Case Study: A Three-Stranded Contact Surface Met by a Helical Minibinder

The target is a lipocalin-like domain-containing protein from an Acidobacteriota bacterium; the sequence shown may be one domain of it.

Target sequence: MNRKPLRATILFAALTFVSASAAFAQSMPNLSGTWLLNFDKSGERIAGNGADVPFPSQMVIAQSPTELTVERTSVRQDPFKAVFKLDGSRVNVAAPEGITETGEAKFDGATLVITSRRSFSSPAGDTVIEFREVWTVKGNELTVLKTVTQDGSSDTETAIYDKKS

Starting binder, a minibinder of 79 residues: SYAKIYLELLKDNKDFLEKAFGVPEEEIEKMIDFIEENGDDDLEKVIDELEKKFPNITNRAQLRRLAIYIRKYAARKLQ

Predicted structure:
Amino acid sequence: MNRKPLRATILFAALTFVSASAAFAQSMPNLSGTWLLNFDKSGERIAGNGADVPFPSQMVIAQSPTELTVERTSVRQDPFKAVFKLDGSRVNVAAPEGITETGEAKFDGATLVITSRRSFSSPAGDTVIEFREVWTVKGNELTVLKTVTQDGSSDTETAIYDKKS
Amino acid sequence: SYAKIYLELLKDNKDFLEKAFGVPEEEIEKMIDFIEENGDDDLEKVIDELEKKFPNITNRAQLRRLAIYIRKYAARKLQ
């Protein structure tokens, strides 16, 4: 009996199962790290004169199997931290005084979709601003496609982040 | 008159407006004045002009959000 062909078959089958497991593990990226806004790649509108809007200049991300923490920093505003549950549950997001923000985050394969709603009351009445972000990572580059909607008017912009660490 | 008083009350909230809309506080009064002076114009035209007047400090999404808010404020003070 030839033991080589049987061992090769078992090893191939084992590699197949490992490959399938590895492919499943790679379907959800790990976004943990410090991400810096790349003004040159993001375009003129993002790179406005020292203003970090509508995109934060830095994101510090901590990802666990069940939670995604996103701390957004800009030059002009204090950092904001959001703690999303990765099951897509809606959560309260830290926001400036007088502003309520809620949001949800869910992976769709290798893509993260974040939707949020910012609201406040003022002499002008109630204001609601809706955000939709689609995050795609390739190596050390994160692409954020962001749509901002208010009163039926929308703007869509793309920002590129480089992983610092 | 009343319109001027309401405009000054809005300008007294510059810090909040920067936090809510991301527009630099130091430019907000000029933007409010421009938006109100052109309150009857087409919104997209007003935003185009704001981009020209403030090319270094804001982007179109910020300008749109602020312009919509200021126009609502002005409309309510007329009631």

Both the structures and the outcomes described here are computed, not measured: each effect is read from a predicted complex and a score of its binding interface.

Trial 1 makes two mutations in the binder's fourth helix, R65H + K72H. The pair is predicted to be very harmful, so the incumbent, meaning the best design so far, stays as it was. In the incumbent, the binder's R65 lies against the target's I129, V148 and Q150, while K72 forms a salt bridge with the target's D151. The variant has no reliably predicted placement, so its new contacts cannot be read. One plausible reason is that histidine, mostly uncharged at neutral pH, is a weak substitute for lysine beside an aspartate, but the pair does not show which mutation does the damage.

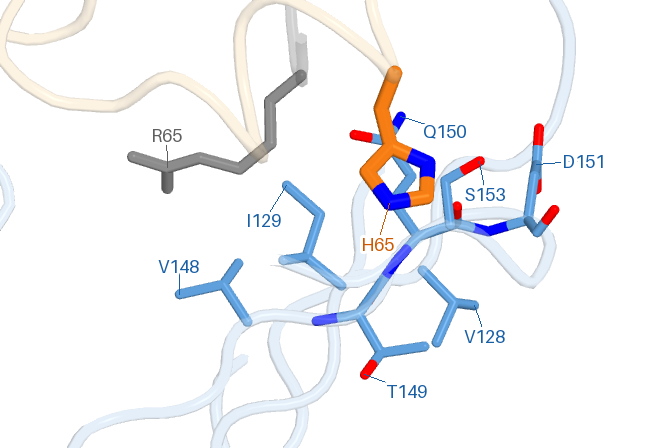
Close-up of R65H, laid onto the earlier design's pose, near the target's I129, V148 and Q150, with the old side chain gray, the new one orange and the target's residues blue. These views use one predicted model apiece and draw its polar contacts as dashes; a bond that most other predictions lack is treated as absent in the text.

Trial 2 combines N56H + R65Y + I68H, the first in the loop before helix 4 and the others on that helix. Predicted binding is essentially unchanged, and the incumbent is kept. N56 had shared a backbone hydrogen bond with the target's N49, and H56 has no lasting contact. Y65 rests against the target's P54 and V148, and its side chain hydrogen-bonds to the backbone of D52. H68 keeps the old contacts with Q150 and D151 and adds a hydrogen bond to D151. The new polar contacts may offset the loss at position 56, though the binder's F16, E18 and N59 also each lose a contact.

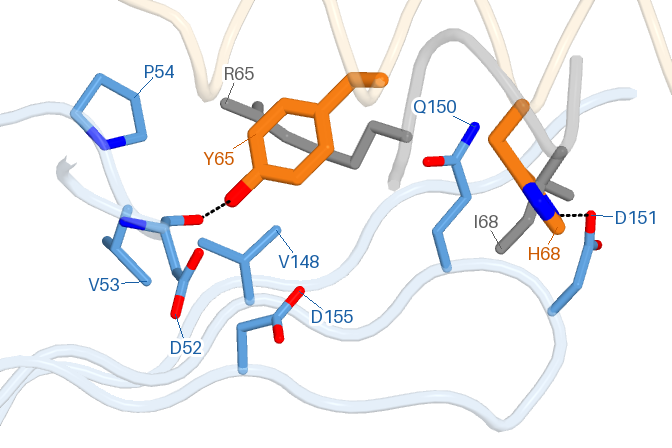
Close-up of R65Y and I68H near the target's D52, P54, V148, Q150 and D151.

Trial 3 tests A20M + R65H, one mutation on helix 1 and one on helix 4. The variant is expected to bind about as well as the incumbent, which therefore remains. A20 touches the target's F120, and its backbone hydrogen-bonds to R118. M20 keeps both and reaches I99 and I129 as well. H65 gives up I129 but still meets V148 and gains P54. The larger side chain probably adds nonpolar contact, but the whole binder shifts, and E51 loses its salt bridge with the target's R45, so gains and losses are hard to separate. R65H is at least tolerated in this pairing, unlike in the one with K72H.

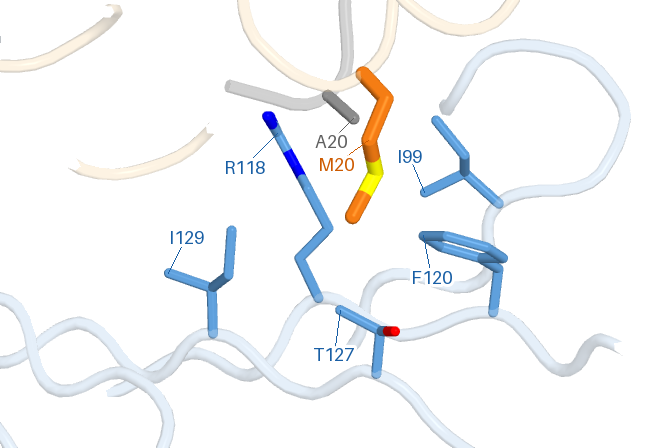
Close-up of A20M near the target's I99, R118, F120 and I129.

Trial 4 is a single mutation on helix 2, E26Q. It is predicted to be harmless, with no clear gain, and is not carried forward. E26 forms a salt bridge with the target's R76; Q26, which has no charge, makes no lasting contact. Since nothing else is mutated, this ion pair appears to contribute little to the predicted binding, perhaps because it sits at the edge of the interface.

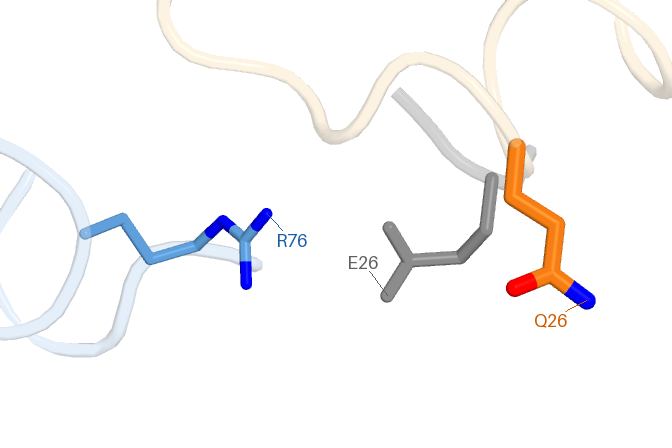
Close-up of E26Q near the target's R76.

Trial 5 brings together E18Y + A20E on helix 1 and R76V on helix 4. The variant is a far poorer predicted binder, and the incumbent stands. E18 had paired with the target's R76, A20 had sat against F120, and the binder's own R76 had rested on the target's A124. No dependable pose is predicted for the variant. A charged glutamate facing the aromatic F120 is a likely problem, but the three mutations cannot be judged apart.

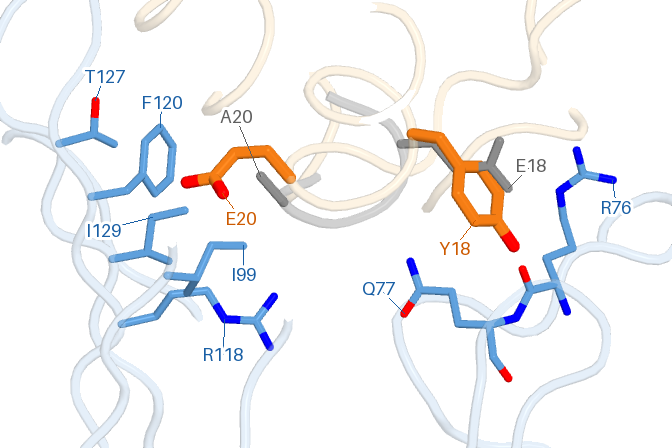
Close-up of E18Y and A20E, laid onto the earlier design's pose, near the target's R76, R118 and F120.

Trial 6 pairs F21Y, at the end of helix 1, with I57S, in the loop before helix 4. The variant outperforms the incumbent in silico and replaces it, so both mutations are carried forward. F21 had lain against the target's F120 and I129. Y21 keeps those contacts, extends to Q150 and hydrogen-bonds to it. At position 57, the isoleucine had only a marginal contact with the target's N49, and the serine sits firmly against it. A likely reason is that tyrosine keeps the aromatic ring while adding a polar group, though the contribution of I57S is not isolated.

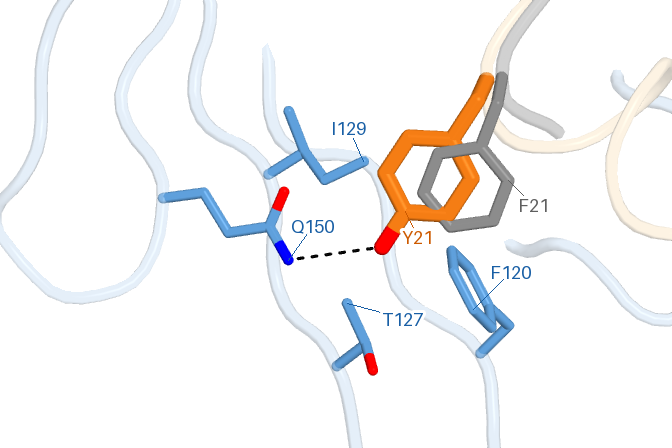
Close-up of F21Y near the target's F120, I129 and Q150.

Trial 7 changes one residue on helix 1, N13M. Predicted binding is improved, and M13 joins the incumbent. N13 had no lasting contact with the target, and M13 only grazes S122. Meanwhile, the side chains of Q62 and K72 lose hydrogen bonds to the backbones of the target's V53 and D126. The contacts therefore do not explain the gain.

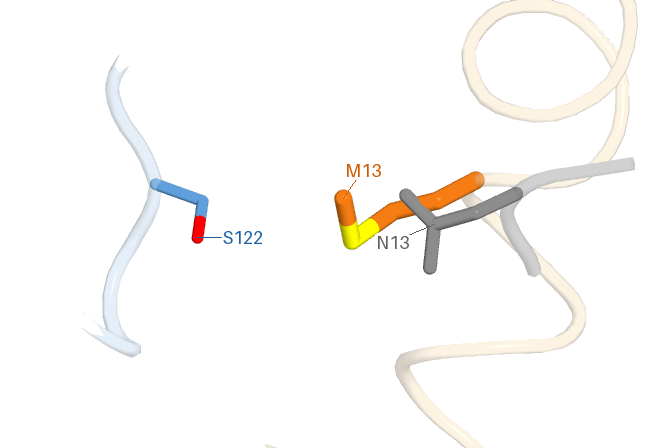
Close-up of N13M near the target's S122.

Trial 8 returns to helix 4 with R65H + R76K. The pair is predicted to be strongly harmful, and the incumbent is retained. By now R65 has a richer set of contacts: it touches V148, Q150 and S153, hydrogen-bonds to S153 and forms a salt bridge with D155. The binder's R76 rests on the target's P123 and A124 and hydrogen-bonds to the backbone of P123. The variant's pose is too uncertain to show what replaces these. Losing the charge at position 65 or the broader arginine at position 76 could matter, and the trial does not say which.

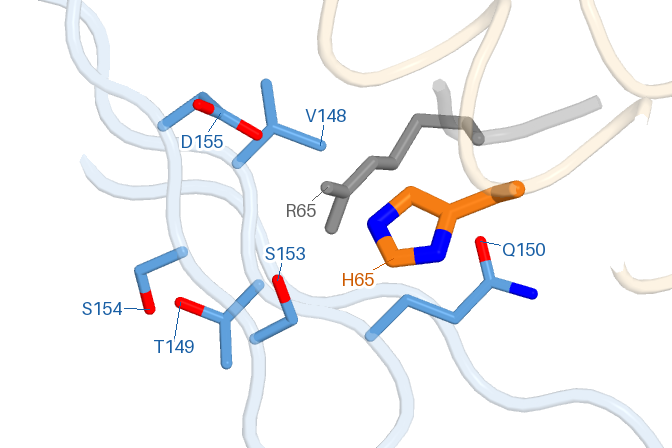
Close-up of R65H near the target's V148, Q150, S153 and D155.

Trial 9 joins N59M, in the loop before helix 4, to Y73W, near the end of that helix. The variant is expected to be a much weaker binder, and neither mutation is kept. N59 had hydrogen-bonded to the target's E157; M59 loses that bond and has only a slight contact with D52. W73 still rests against P123 and A124, as Y73 did. The contacts thus point towards position 59, where methionine cannot replace the polar side chain of asparagine, but this remains an inference from a paired trial.

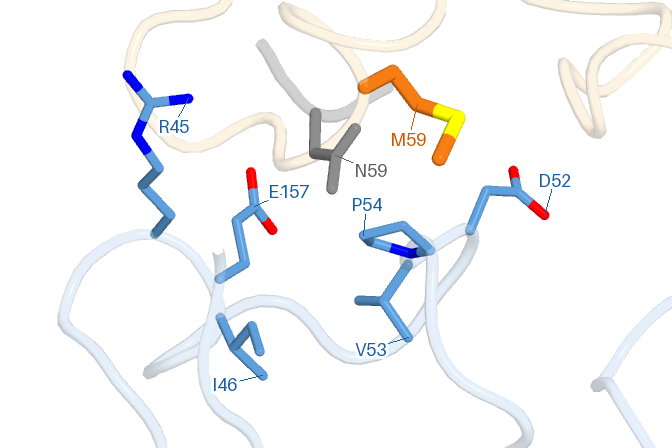
Close-up of N59M near the target's D52 and E157.

Trial 10 is a lone mutation on helix 1, A20L. It is predicted to be markedly harmful, and A20 stays. L20 touches the target's F120 and I129, but the backbone hydrogen bond from position 20 to R118 is gone. Next to it, Y21 no longer touches F120 or I129. The bulkier side chain probably crowds out its neighbor, so one nonpolar contact is gained at the expense of others.

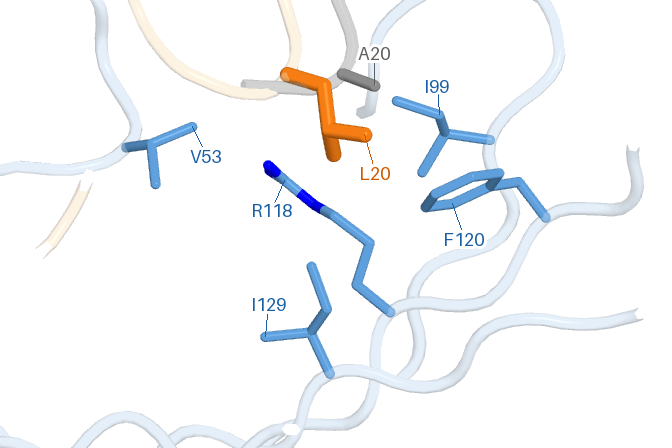
Close-up of A20L near the target's R118, F120 and I129.

Trial 11 tests N56H + R65N + K72V. The variant greatly underperforms the incumbent in silico, and none of the three is adopted. N56 had a backbone hydrogen bond to the target's N49, R65 a salt bridge with D155, and K72 a salt bridge with D151. No trustworthy pose is available for the replacements. Asparagine and valine both lack the positive charge that suits these aspartates, which may be the cause, but the effects remain entangled.

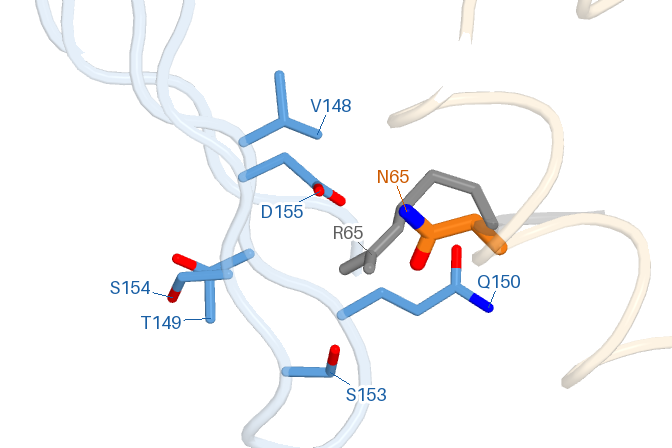
Close-up of R65N, laid onto the earlier design's pose, near the target's V148, Q150, S153 and D155.

Trial 12 combines S1G, at the binder's first residue, with R65H + A67G on helix 4. The variant is a better predicted binder, and all three mutations enter the incumbent. Positions 1 and 67 have no lasting contact with the target before or after. H65 gives up the salt bridge with D155, but it touches V148, T149, Q150 and D155, and its side chain hydrogen-bonds to Q150, D155 and the backbone of V148. Histidine's compact polar ring seems to suit this patch, although the two glycines may also play a part.

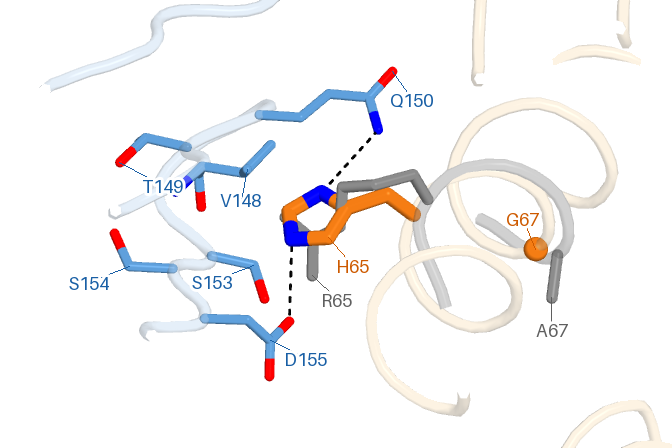
Close-up of R65H and A67G near the target's V148, T149, Q150 and D155.

Trial 13 pairs G22D, in the loop after helix 1, with R64K, on helix 4. The pair is predicted to be helpful, and both mutations are carried forward. G22 had only a faint contact with the target's V53, whereas D22 forms a salt bridge with R118. K64 preserves R64's salt bridge with D155 and its hydrogen bond to S153. The new pairing of opposite charges at position 22 is a reasonable explanation, but the trial does not separate it from R64K.

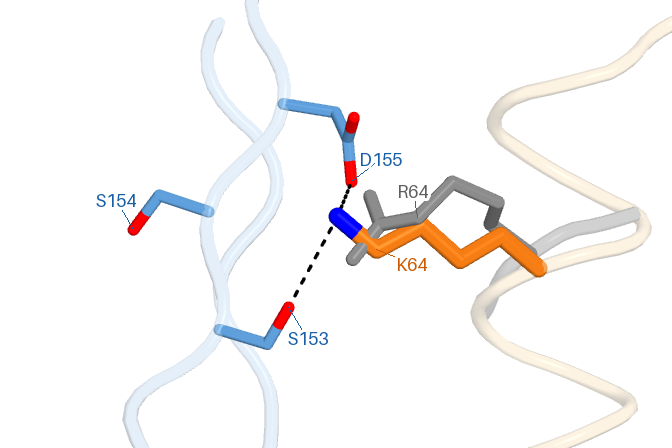
Close-up of R64K near the target's S153 and D155.

Trial 14 makes Y21L + N59F. Predicted binding is sharply reduced, and the incumbent is unchanged. Y21 had touched F120, I129 and Q150 and hydrogen-bonded to Q150; L21 keeps only I129. N59 had hydrogen-bonded to R45, N49 and the backbone of D52, while F59 lies against D52, V53 and P54 instead. Backbone hydrogen bonds from N56 and S57 to N49 also disappear. Both replacements trade polar contacts for nonpolar ones, which probably costs more than it returns.

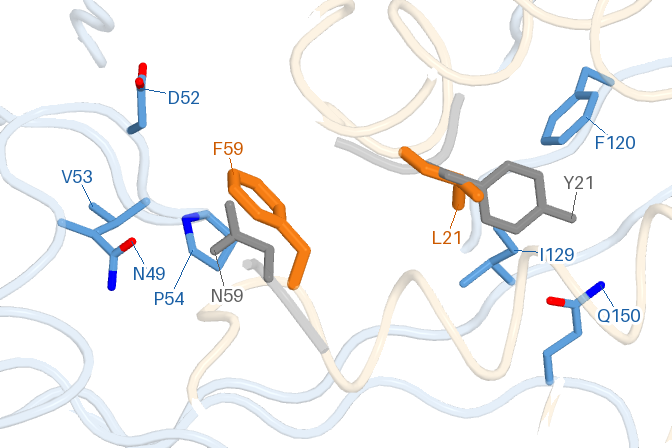
Close-up of Y21L and N59F near the target's N49, D52, P54, F120, I129 and Q150.

Trial 15 is a single mutation on helix 4, I68M. It leaves predicted binding about level, so I68 is retained. I68 touches Q150 and D151; M68 keeps Q150 but exchanges D151 for S153. H65 also loses its hydrogen bond to Q150. Both side chains are nonpolar and similar in size, which may be why so little changes.

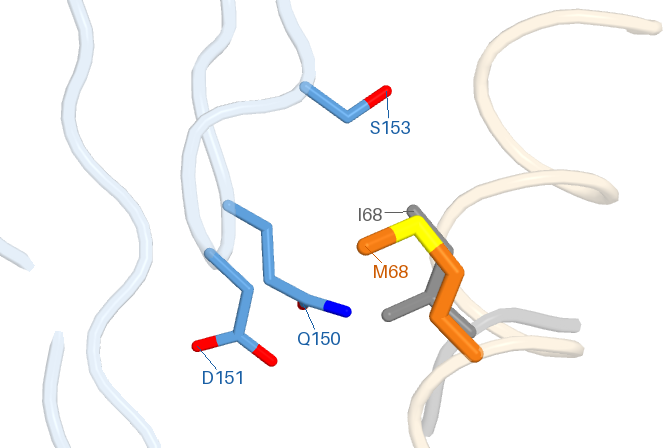
Close-up of I68M near the target's Q150, D151 and S153.

Trial 16 alters D22T + P24E, in the loop after helix 1, and Y69N on helix 4. The variant is a far poorer predicted binder, and the incumbent remains in place. D22 had its salt bridge with R118, P24 lay against D52 and R76, and Y69 touched F120, S122 and A124 while hydrogen-bonding to S122. The variant has no clear predicted pose. Asparagine lacks tyrosine's aromatic ring, and threonine lacks aspartate's charge, so either loss could contribute.

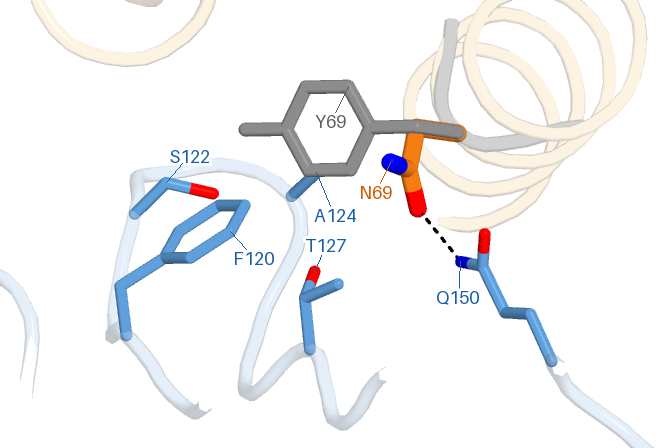
Close-up of Y69N near the target's F120, S122 and A124.

The best design is therefore the incumbent from trial 13, carrying S1G, N13M, F21Y, G22D, I57S, R64K, R65H and A67G. It is a far better predicted binder than the starting design.

Final binder: GYAKIYLELLKDMKDFLEKAYDVPEEEIEKMIDFIEENGDDDLEKVIDELEKKFPNSTNRAQLKHLGIYIRKYAARKLQ

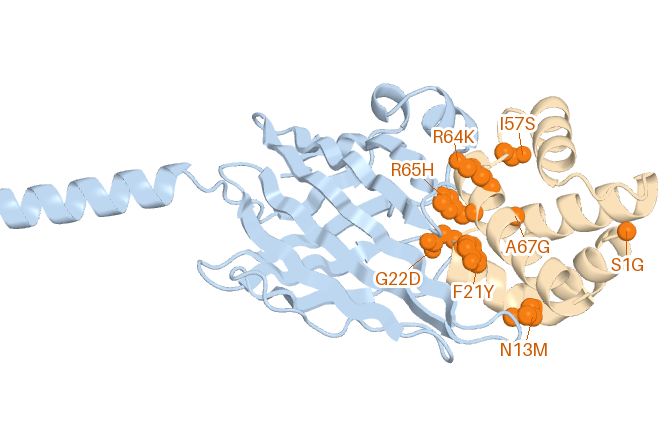
The whole final complex, with the target pale blue, the binder pale orange and the side chains that differ from the start shown as orange spheres.

The predictions favor a binder that meets this target with helix 1, the loop before helix 4, and helix 4 itself. Near the target's F120 and I129, position 20 should stay small: leucine alone is harmful there, though methionine was tolerated in a pair on an earlier incumbent. Position 21 favors tyrosine, which joins an aromatic ring to a polar contact with Q150. Position 22 appears to suit an aspartate facing R118, and position 69 a tyrosine, each with the doubt of a combined trial.

In the loop, position 59 seems to need a polar asparagine, since variants with methionine or phenylalanine there both fail. On helix 4, a basic residue at position 64 suits D155, and lysine at position 72 suits D151; both variants that remove that lysine fail, though never alone. Position 65 accepts histidine, but its result depends on its partners. The binder's R76 is best left alone, as both variants that change it fail. Position 68 is more forgiving, and the charge at position 26 looks dispensable. What to avoid is extra bulk at position 20, and giving up polar or charged partners at the center of the interface for nonpolar contact.